# A nanobody interface on a Spo0A homolog

A leucine on one of the target's helices was the most distinctive residue of this site, a hydrophobic anchor that the starting nanobody met with side chains from two different loops. The target was the stage 0 sporulation protein A homolog from Eubacteriales, possibly a single domain of it. All structures and binding effects described here are model predictions, and experiments might show otherwise.

Target sequence: MEDSKISVLIADDNKEFCSILNDYLLNQKDIVVTGIAKDGREALQLIQERKPDLVVLDIIMPHLDGLGVLEQLNTLDIEKIPRVIILVRV

Starting nanobody: EVQLQASGGGLVQPGGSLRLSCAASGITLSDKISSWYRQAPGKQREVVATILTDGSIKYQDSVEGRFTISRDMAKNTVYLQMNSLKPEDTAVYFCNAFDLYGGYRSYWGQGTQVTVSS

Computed backbone of the complex, before any changes:
């Protein structure tokens, strides 16, 4: 049972960076990665489906940027609002 | 009343430079995420540069190395220095202030037209 682990969604359109970050997080014993989103639309979908504890969110993404994701989280009636870390060094 | 006043657009030849300014009133930019967006005719609005509250900066790949976002807290103003302009940079440019801690609210300025044409 993984109830004590922090579930993380990664949202970034840079596939190589996502792979590196995923590998790093999977080596952390108290973290599980529940999804990787390539743009803001996919990020919103996965937030609603996977209900992560934490989203690591890039600002610059196609279709819907990271600030747009945050705005929509405020207007959506979702059961669980994740905590957000904004990527600043990619 | 919150107002963001964007200015500095114009017509310039390829390779030229422009500096955009966005002066804010009714909010303090020091605790906001400041961004420049652009929208070309028939296209979606896209973010090109962002400066976070701690001063960290991100650029869209297509403008990195050519555009520089900066801010002047004393003047409550954010800037976009645009160098080596290309025809594909032609768009209406908008400034945005985003309140990360106040309910994820965006404040938008009116656009300023940038046209890069030979």
């Amino acid at each position: 049972m993984e109830d004590s682990k922090i579930s993380v969604l990664i949202a970034d359109d840079n596939k190589e960076f996502c792979s590196i970050l995923n590998d790093y997080l999977l080596n952390q014993k108290d973290i599980v990665v529940t999804g990787i989103a390539k743009d803001g639309r996919e990020a919103l979908q996965l937030i609603q489906e996977r209900k992560p504890d934490l989203v690591v969110l890039d600002i610059i993404m196609p279709h819907l940027d990271g600030l747009g994701v945050l705005e929509q989280l405020n207007t959506l009636d979702i059961e669980k609002i994740p905590r957000v870390i904004i990527l600043v060094r990619v | 009343e919150v107002q963001l006043q964007a200015s500095g657009g114009g017509l310039v030849q390829p390779g030229g430079s422009l500096r955009l300014s966005c002066a804010a009133s009714g909010i303090t930019l020091s605790d906001k995420i400041s961004s420049w967006y652009r929208q070309a005719p028939g296209k979606q609005r896209e973010v090109v540069a962002t400066i976070l509250t701690d001063g960290s900066i991100k650029y869209q790949d297509s403008v990195e190395g050519r555009f520089t976002i900066s801010r002047d807290m004393a003047k409550n103003t954010v800037y976009l220095q645009m160098n080596s302009l290309k025809p594909e940079d032609t768009a209406v440019y908008f400034c945005n202030a985003f309140d990360l801690y106040g309910g994820y609210r965006s404040y938008w300025g009116q656009g300023t037209q940038v046209t890069v044409s030979s």

Residues are numbered sequentially along each chain, without an antibody numbering scheme. The anchor, Leu67, shared the target's helical face with Leu70, Glu71 and Asn74, which the binder's CDR3 covered. CDR2 lay against the target's Asp58, Ile59, Ile60, Ile86 and Val88. Each step made one edit to the parent, the best design up to that point.

## CDR2 against target Ile59

The first step, T50M, was strongly disfavored by the calculation. The binder's Thr50 had packed against target Ile59, and with methionine there the complex could not be modelled with confidence. The longer side chain may have lacked room.

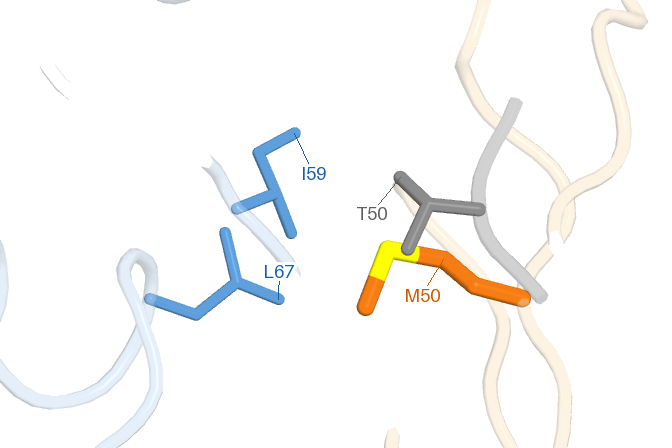
T50M near target Ile59 and Leu67, with the old side chain in gray, the new one in orange and target residues in blue. In every panel, a dashed line is a polar contact in that particular model; the text goes by what most predictions agree on, which may be fewer bonds.

L52Y was predicted to bind far more weakly. Leu52 of CDR2 had rested on three aliphatic target residues, Ile59, Ile86 and Val88, whereas the tyrosine variant found no reliable placement. A rigid ring with a polar tip probably fitted this patch poorly.

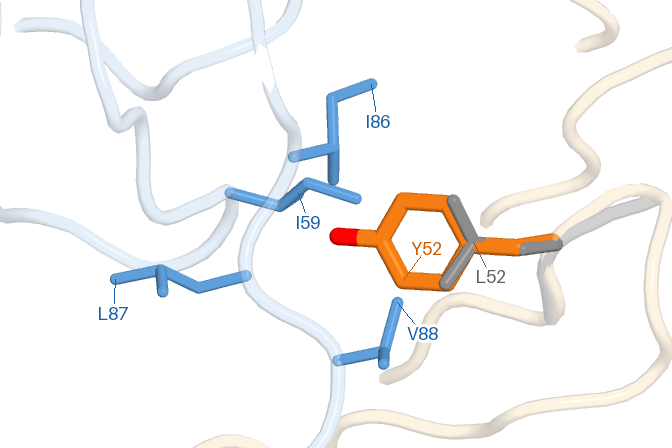
L52Y overlaid on the parent's pose, with target Ile59, Ile86, Leu87 and Val88.

With T50E, predicted affinity decreased sharply, and again no trustworthy complex emerged. Glutamate would have brought a charge to the contact with target Ile59. Since neutral methionine had also fared badly, the simplest inference was that binder position 50 needed a short side chain.

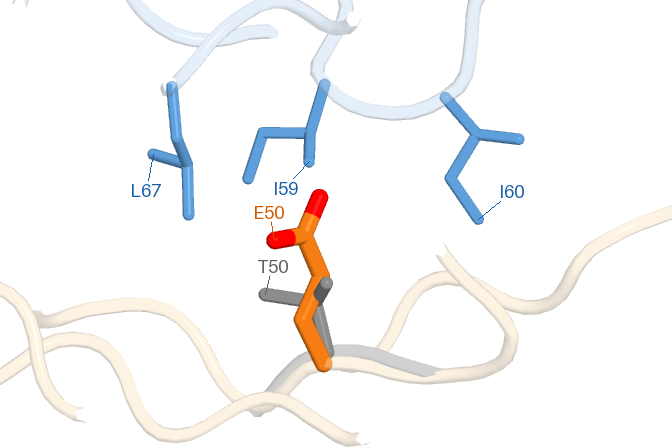
T50E overlaid on the parent's pose, with target Ile59, Ile60 and Leu67.

## CDR1 at target Leu67

I33T left predicted affinity about unchanged. The binder's Ile33 had packed on target Leu67, which the smaller, more polar threonine only grazed. That contact seemed dispensable, perhaps because the binder's Phe98 also covered the leucine. The parent kept isoleucine.

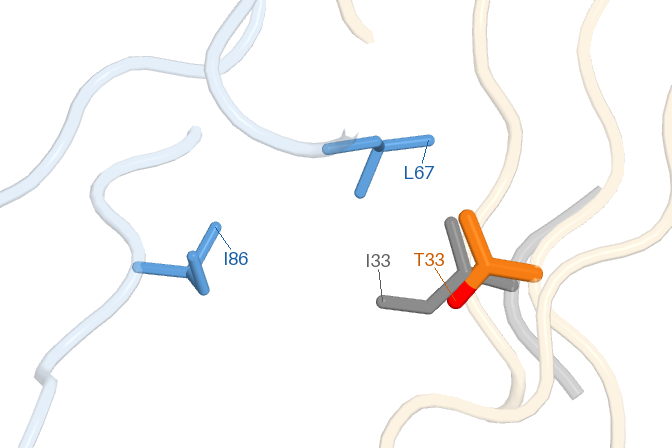
I33T with target Leu67 and Ile86.

## CDR2 beside target Asp58 and Ile60

The calculation was indifferent to Y59K, and the edit was not retained. Both tyrosine and lysine at this binder position merely brushed target Ile60. The binder's Leu52 lost its packing on target Ile59, at no evident cost.

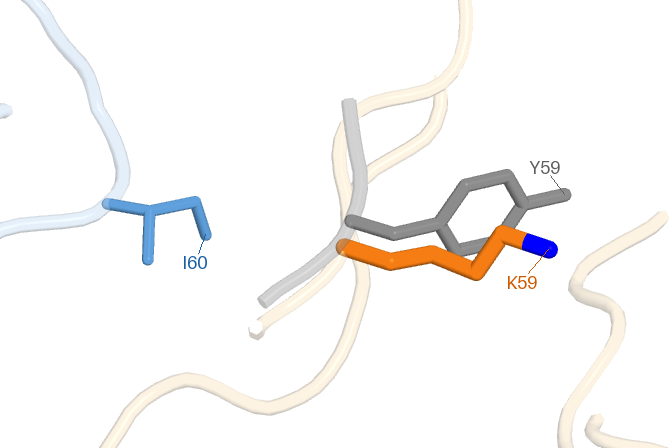
Y59K with target Ile60.

K58R was level with the parent by the score. The binder's Lys58 had formed a salt bridge with target Asp58 and packed on Ile60. Arginine kept both, added packing on Val88 and Arg89, and hydrogen-bonded to the backbone of Leu87. It also brought its positive charge close to target Arg89, which may have cancelled those gains. Lysine stayed.

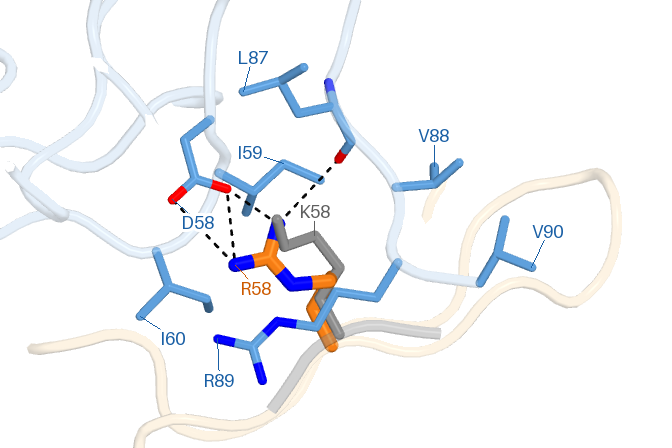
K58R with target Asp58, Ile60, Leu87, Val88 and Arg89 among the residues drawn.

## The CDR3 backbone at target Asn74

G103H was computed to be neutral and was set aside. The binder's Gly103 had hydrogen-bonded to target Asn74 through its backbone, and histidine did the same. A main-chain contact can survive a change of side chain, and the new ring added no contact of its own.

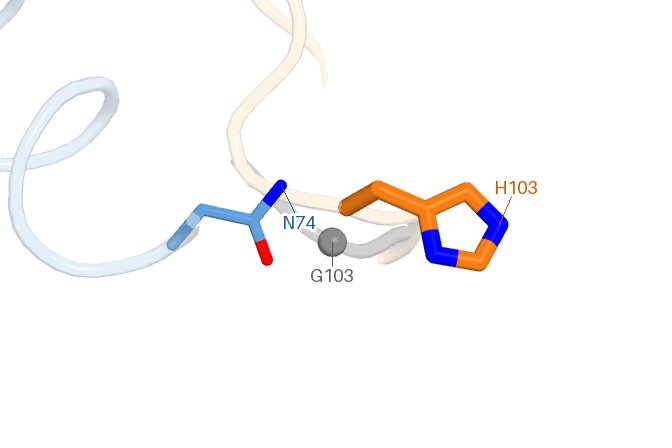
G103H with target Asn74.

## CDR2 along the strand at target Leu87

K58Q was predicted to bind more tightly and became the parent. Glutamine gave up lysine's salt bridge with target Asp58, kept the packing on Ile60 and gained a hydrogen bond to the Leu87 backbone. Nearby, the binder's Gln60 stopped packing on target Ile60. Arginine had reached the same backbone without benefit, so the advantage plausibly lay in making that bond with no positive charge near target Arg89.

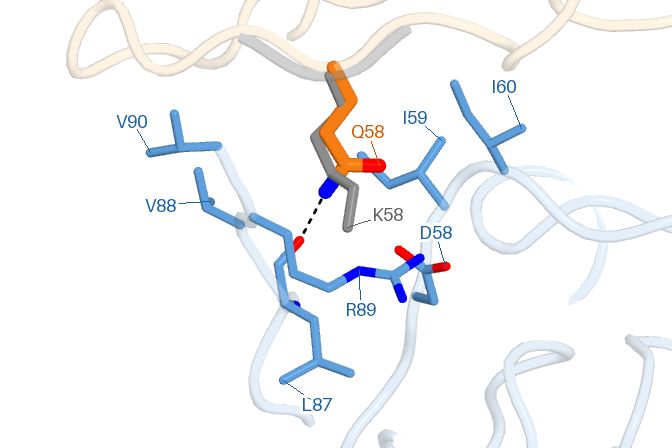
K58Q with target Asp58, Ile60, Leu87, Val88 and Arg89 among the residues drawn.

## CDR3 across the helical face

S106D was computed to be highly unfavorable. The binder's Ser106 had hydrogen-bonded to target Glu71, but the aspartate variant yielded no dependable pose. Replacing a hydroxyl with a carboxylate likely turned that bond into repulsion between two acids.

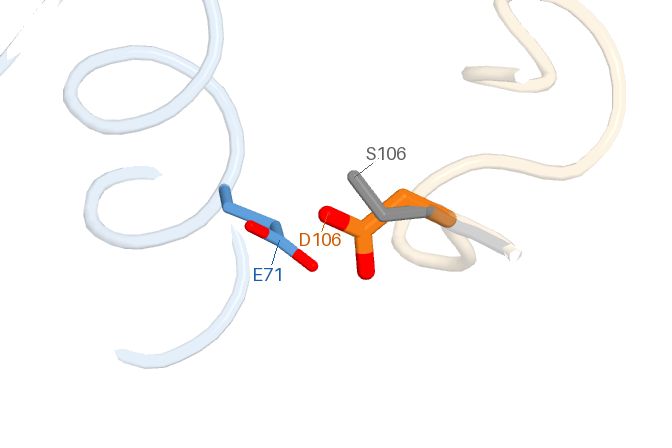
S106D overlaid on the parent's pose, with target Glu71.

F98M was inferior by the score. In this parent, Phe98 of CDR3 packed on target Leu67 and Leu70. Methionine touched both and Glu71 as well, and the binder's Tyr37 gained contact with Leu67. However, the binder's Leu52 lost its packing on target Ile59, and its Tyr104 lost packing on target Asn74. The flexible chain may have seated the binder less well than the flat ring.

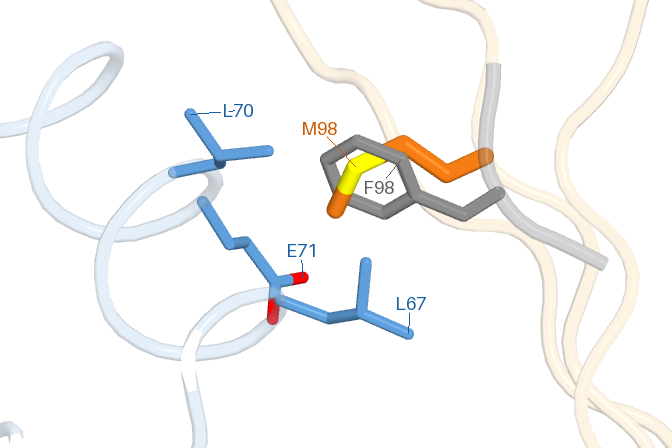
F98M with target Leu67, Leu70 and Glu71.

Predicted affinity decreased with S106N. Asparagine kept serine's hydrogen bond to target Glu71, so the contacts did not explain the loss. Taken with the aspartate result, it suggested that extra bulk was costly at this binder position and a negative charge costlier still.

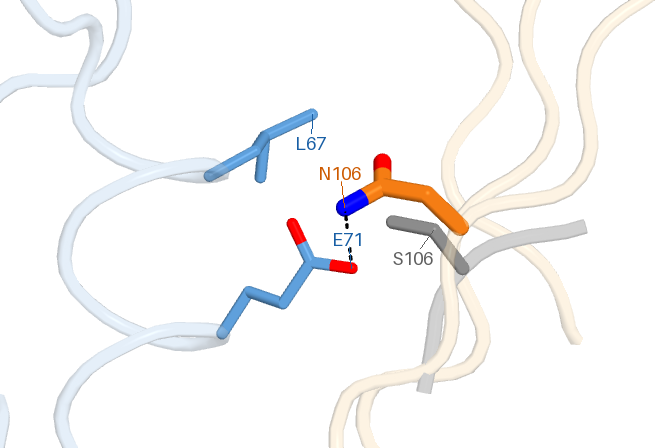
S106N with target Leu67 and Glu71.

Y104V was disfavored by the calculation. Valine packed on target Leu70 and Asn74, as the binder's tyrosine had, and the binder's Ser106 even gained a backbone hydrogen bond to target Glu71. The smaller side chain presumably covered less of the helix, although it reached the same residues.

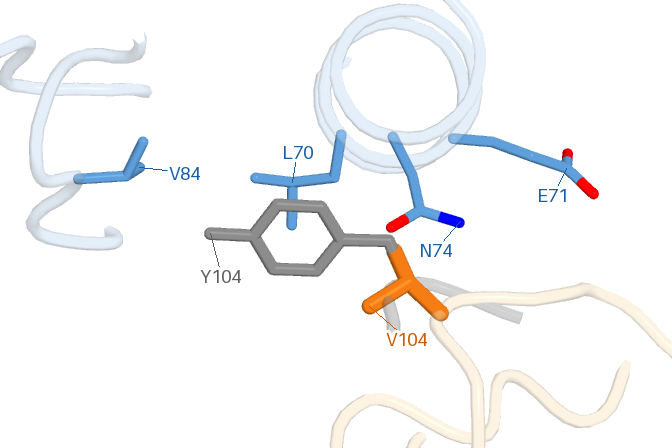
Y104V with target Leu70, Glu71, Asn74 and Val84.

## CDR3 between helix and strand

L100I made no appreciable difference to predicted affinity and was dropped. In this parent, the binder's Leu100 only skimmed target Leu70, and isoleucine made similarly faint contact with Leu70 and Ile86. Rearranging a side chain of the same size apparently left the gap unfilled.

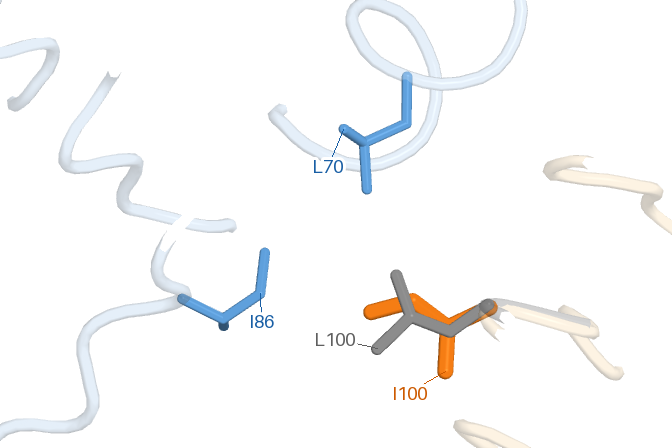
L100I with target Leu70 and Ile86.

L100F was favored by the calculation and was carried forward alongside K58Q. Where leucine had hardly reached the target, phenylalanine packed on Leu70 of the helix and on Val84 and Ile86 of the strand. The larger ring appeared to fill a hydrophobic space that neither leucine nor isoleucine could span.

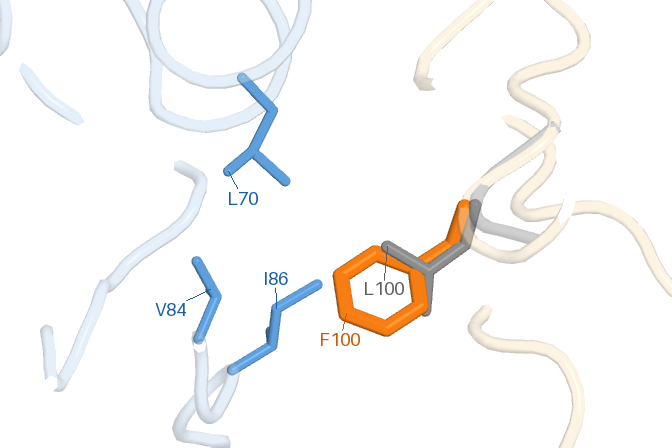
L100F with target Leu70, Val84 and Ile86.

## CDR1 and the base of CDR3

T28I was indistinguishable from the parent by the score and was not kept. Neither threonine nor isoleucine at this CDR1 position made lasting contact with the target, so the added hydrophobic surface had nothing to pack against.

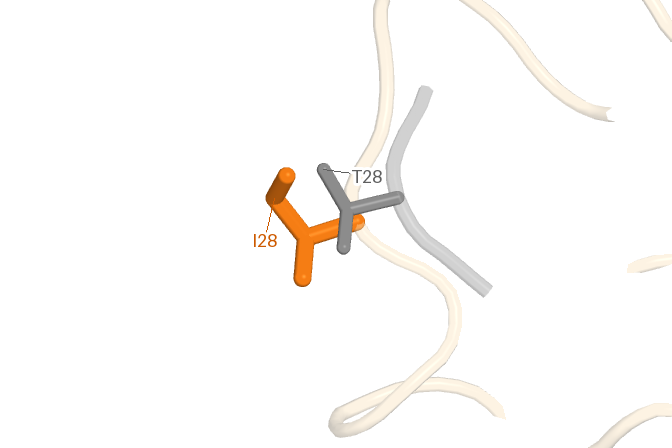
T28I, with no target residue close enough to be drawn.

F98P was predicted to bind much more weakly. The binder's Phe98 had covered target Leu67 and Leu70, and the proline variant gave no credible complex. Proline removed the aromatic ring and may also have distorted the CDR3 backbone. Like methionine, it pointed to phenylalanine as the better fit.

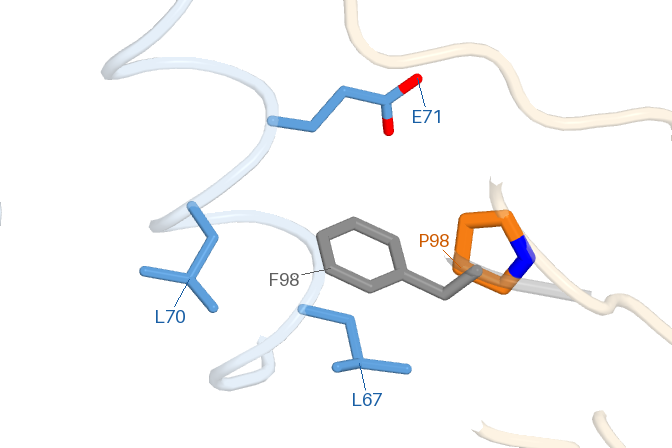
F98P overlaid on the parent's pose, with target Leu67, Leu70 and Glu71.

S34M had no clear effect on predicted affinity, and the parent stood. The binder's Ser34 had no persistent target contact, and the longer methionine found none either.

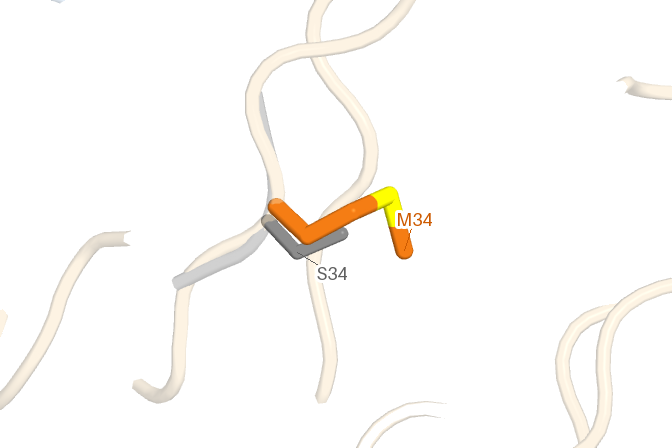
S34M, with no target residue close enough to be drawn.

## The assembled interface

The best design carried K58Q and L100F and was far superior to the start by the score, though its predicted interface was only moderately confident. In its model, the binder's Gln58 also hydrogen-bonded to target Asp58 and packed on Val88.

Final nanobody: EVQLQASGGGLVQPGGSLRLSCAASGITLSDKISSWYRQAPGKQREVVATILTDGSIQYQDSVEGRFTISRDMAKNTVYLQMNSLKPEDTAVYFCNAFDFYGGYRSYWGQGTQVTVSS

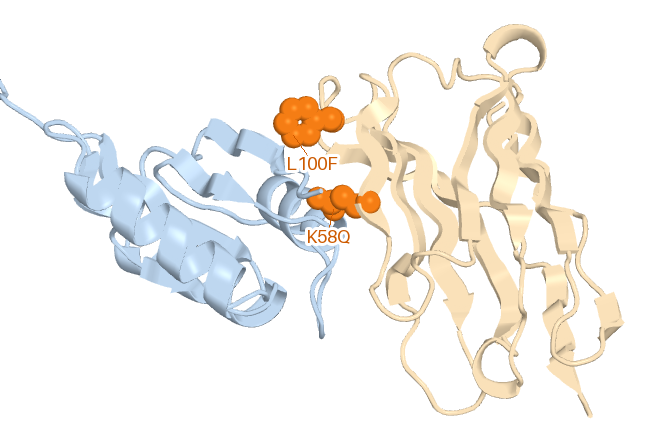
The final complex, with the target in pale blue, the binder in pale orange and side chains that differ from the start as orange spheres.

On the target's helical face, the predictions favored aromatic binder side chains: Phe98 over Leu67 and Leu70, Phe100 bridging Leu70 to Val84 and Ile86, and Tyr104 against Leu70 and Asn74. Target Glu71 was best met by a small hydroxyl, the binder's Ser106.

In CDR2, they favored compact Thr50 against target Ile59, aliphatic Leu52 on the Ile59, Ile86 and Val88 patch, and neutral Gln58 bonding to the target's Asp58 and Leu87 backbone. The framework's Tyr37 and Val47 contacted target Asp65 but were never varied, and the edits at binder positions 28, 33, 34, 59 and 103 mattered little.

The predictions argued against long side chains at binder position 50, tyrosine at 52, non-aromatic replacements at 98 or 104, and an amide or especially an acid facing target Glu71. Near target Arg89, they preferred a neutral hydrogen-bond partner to a positive charge.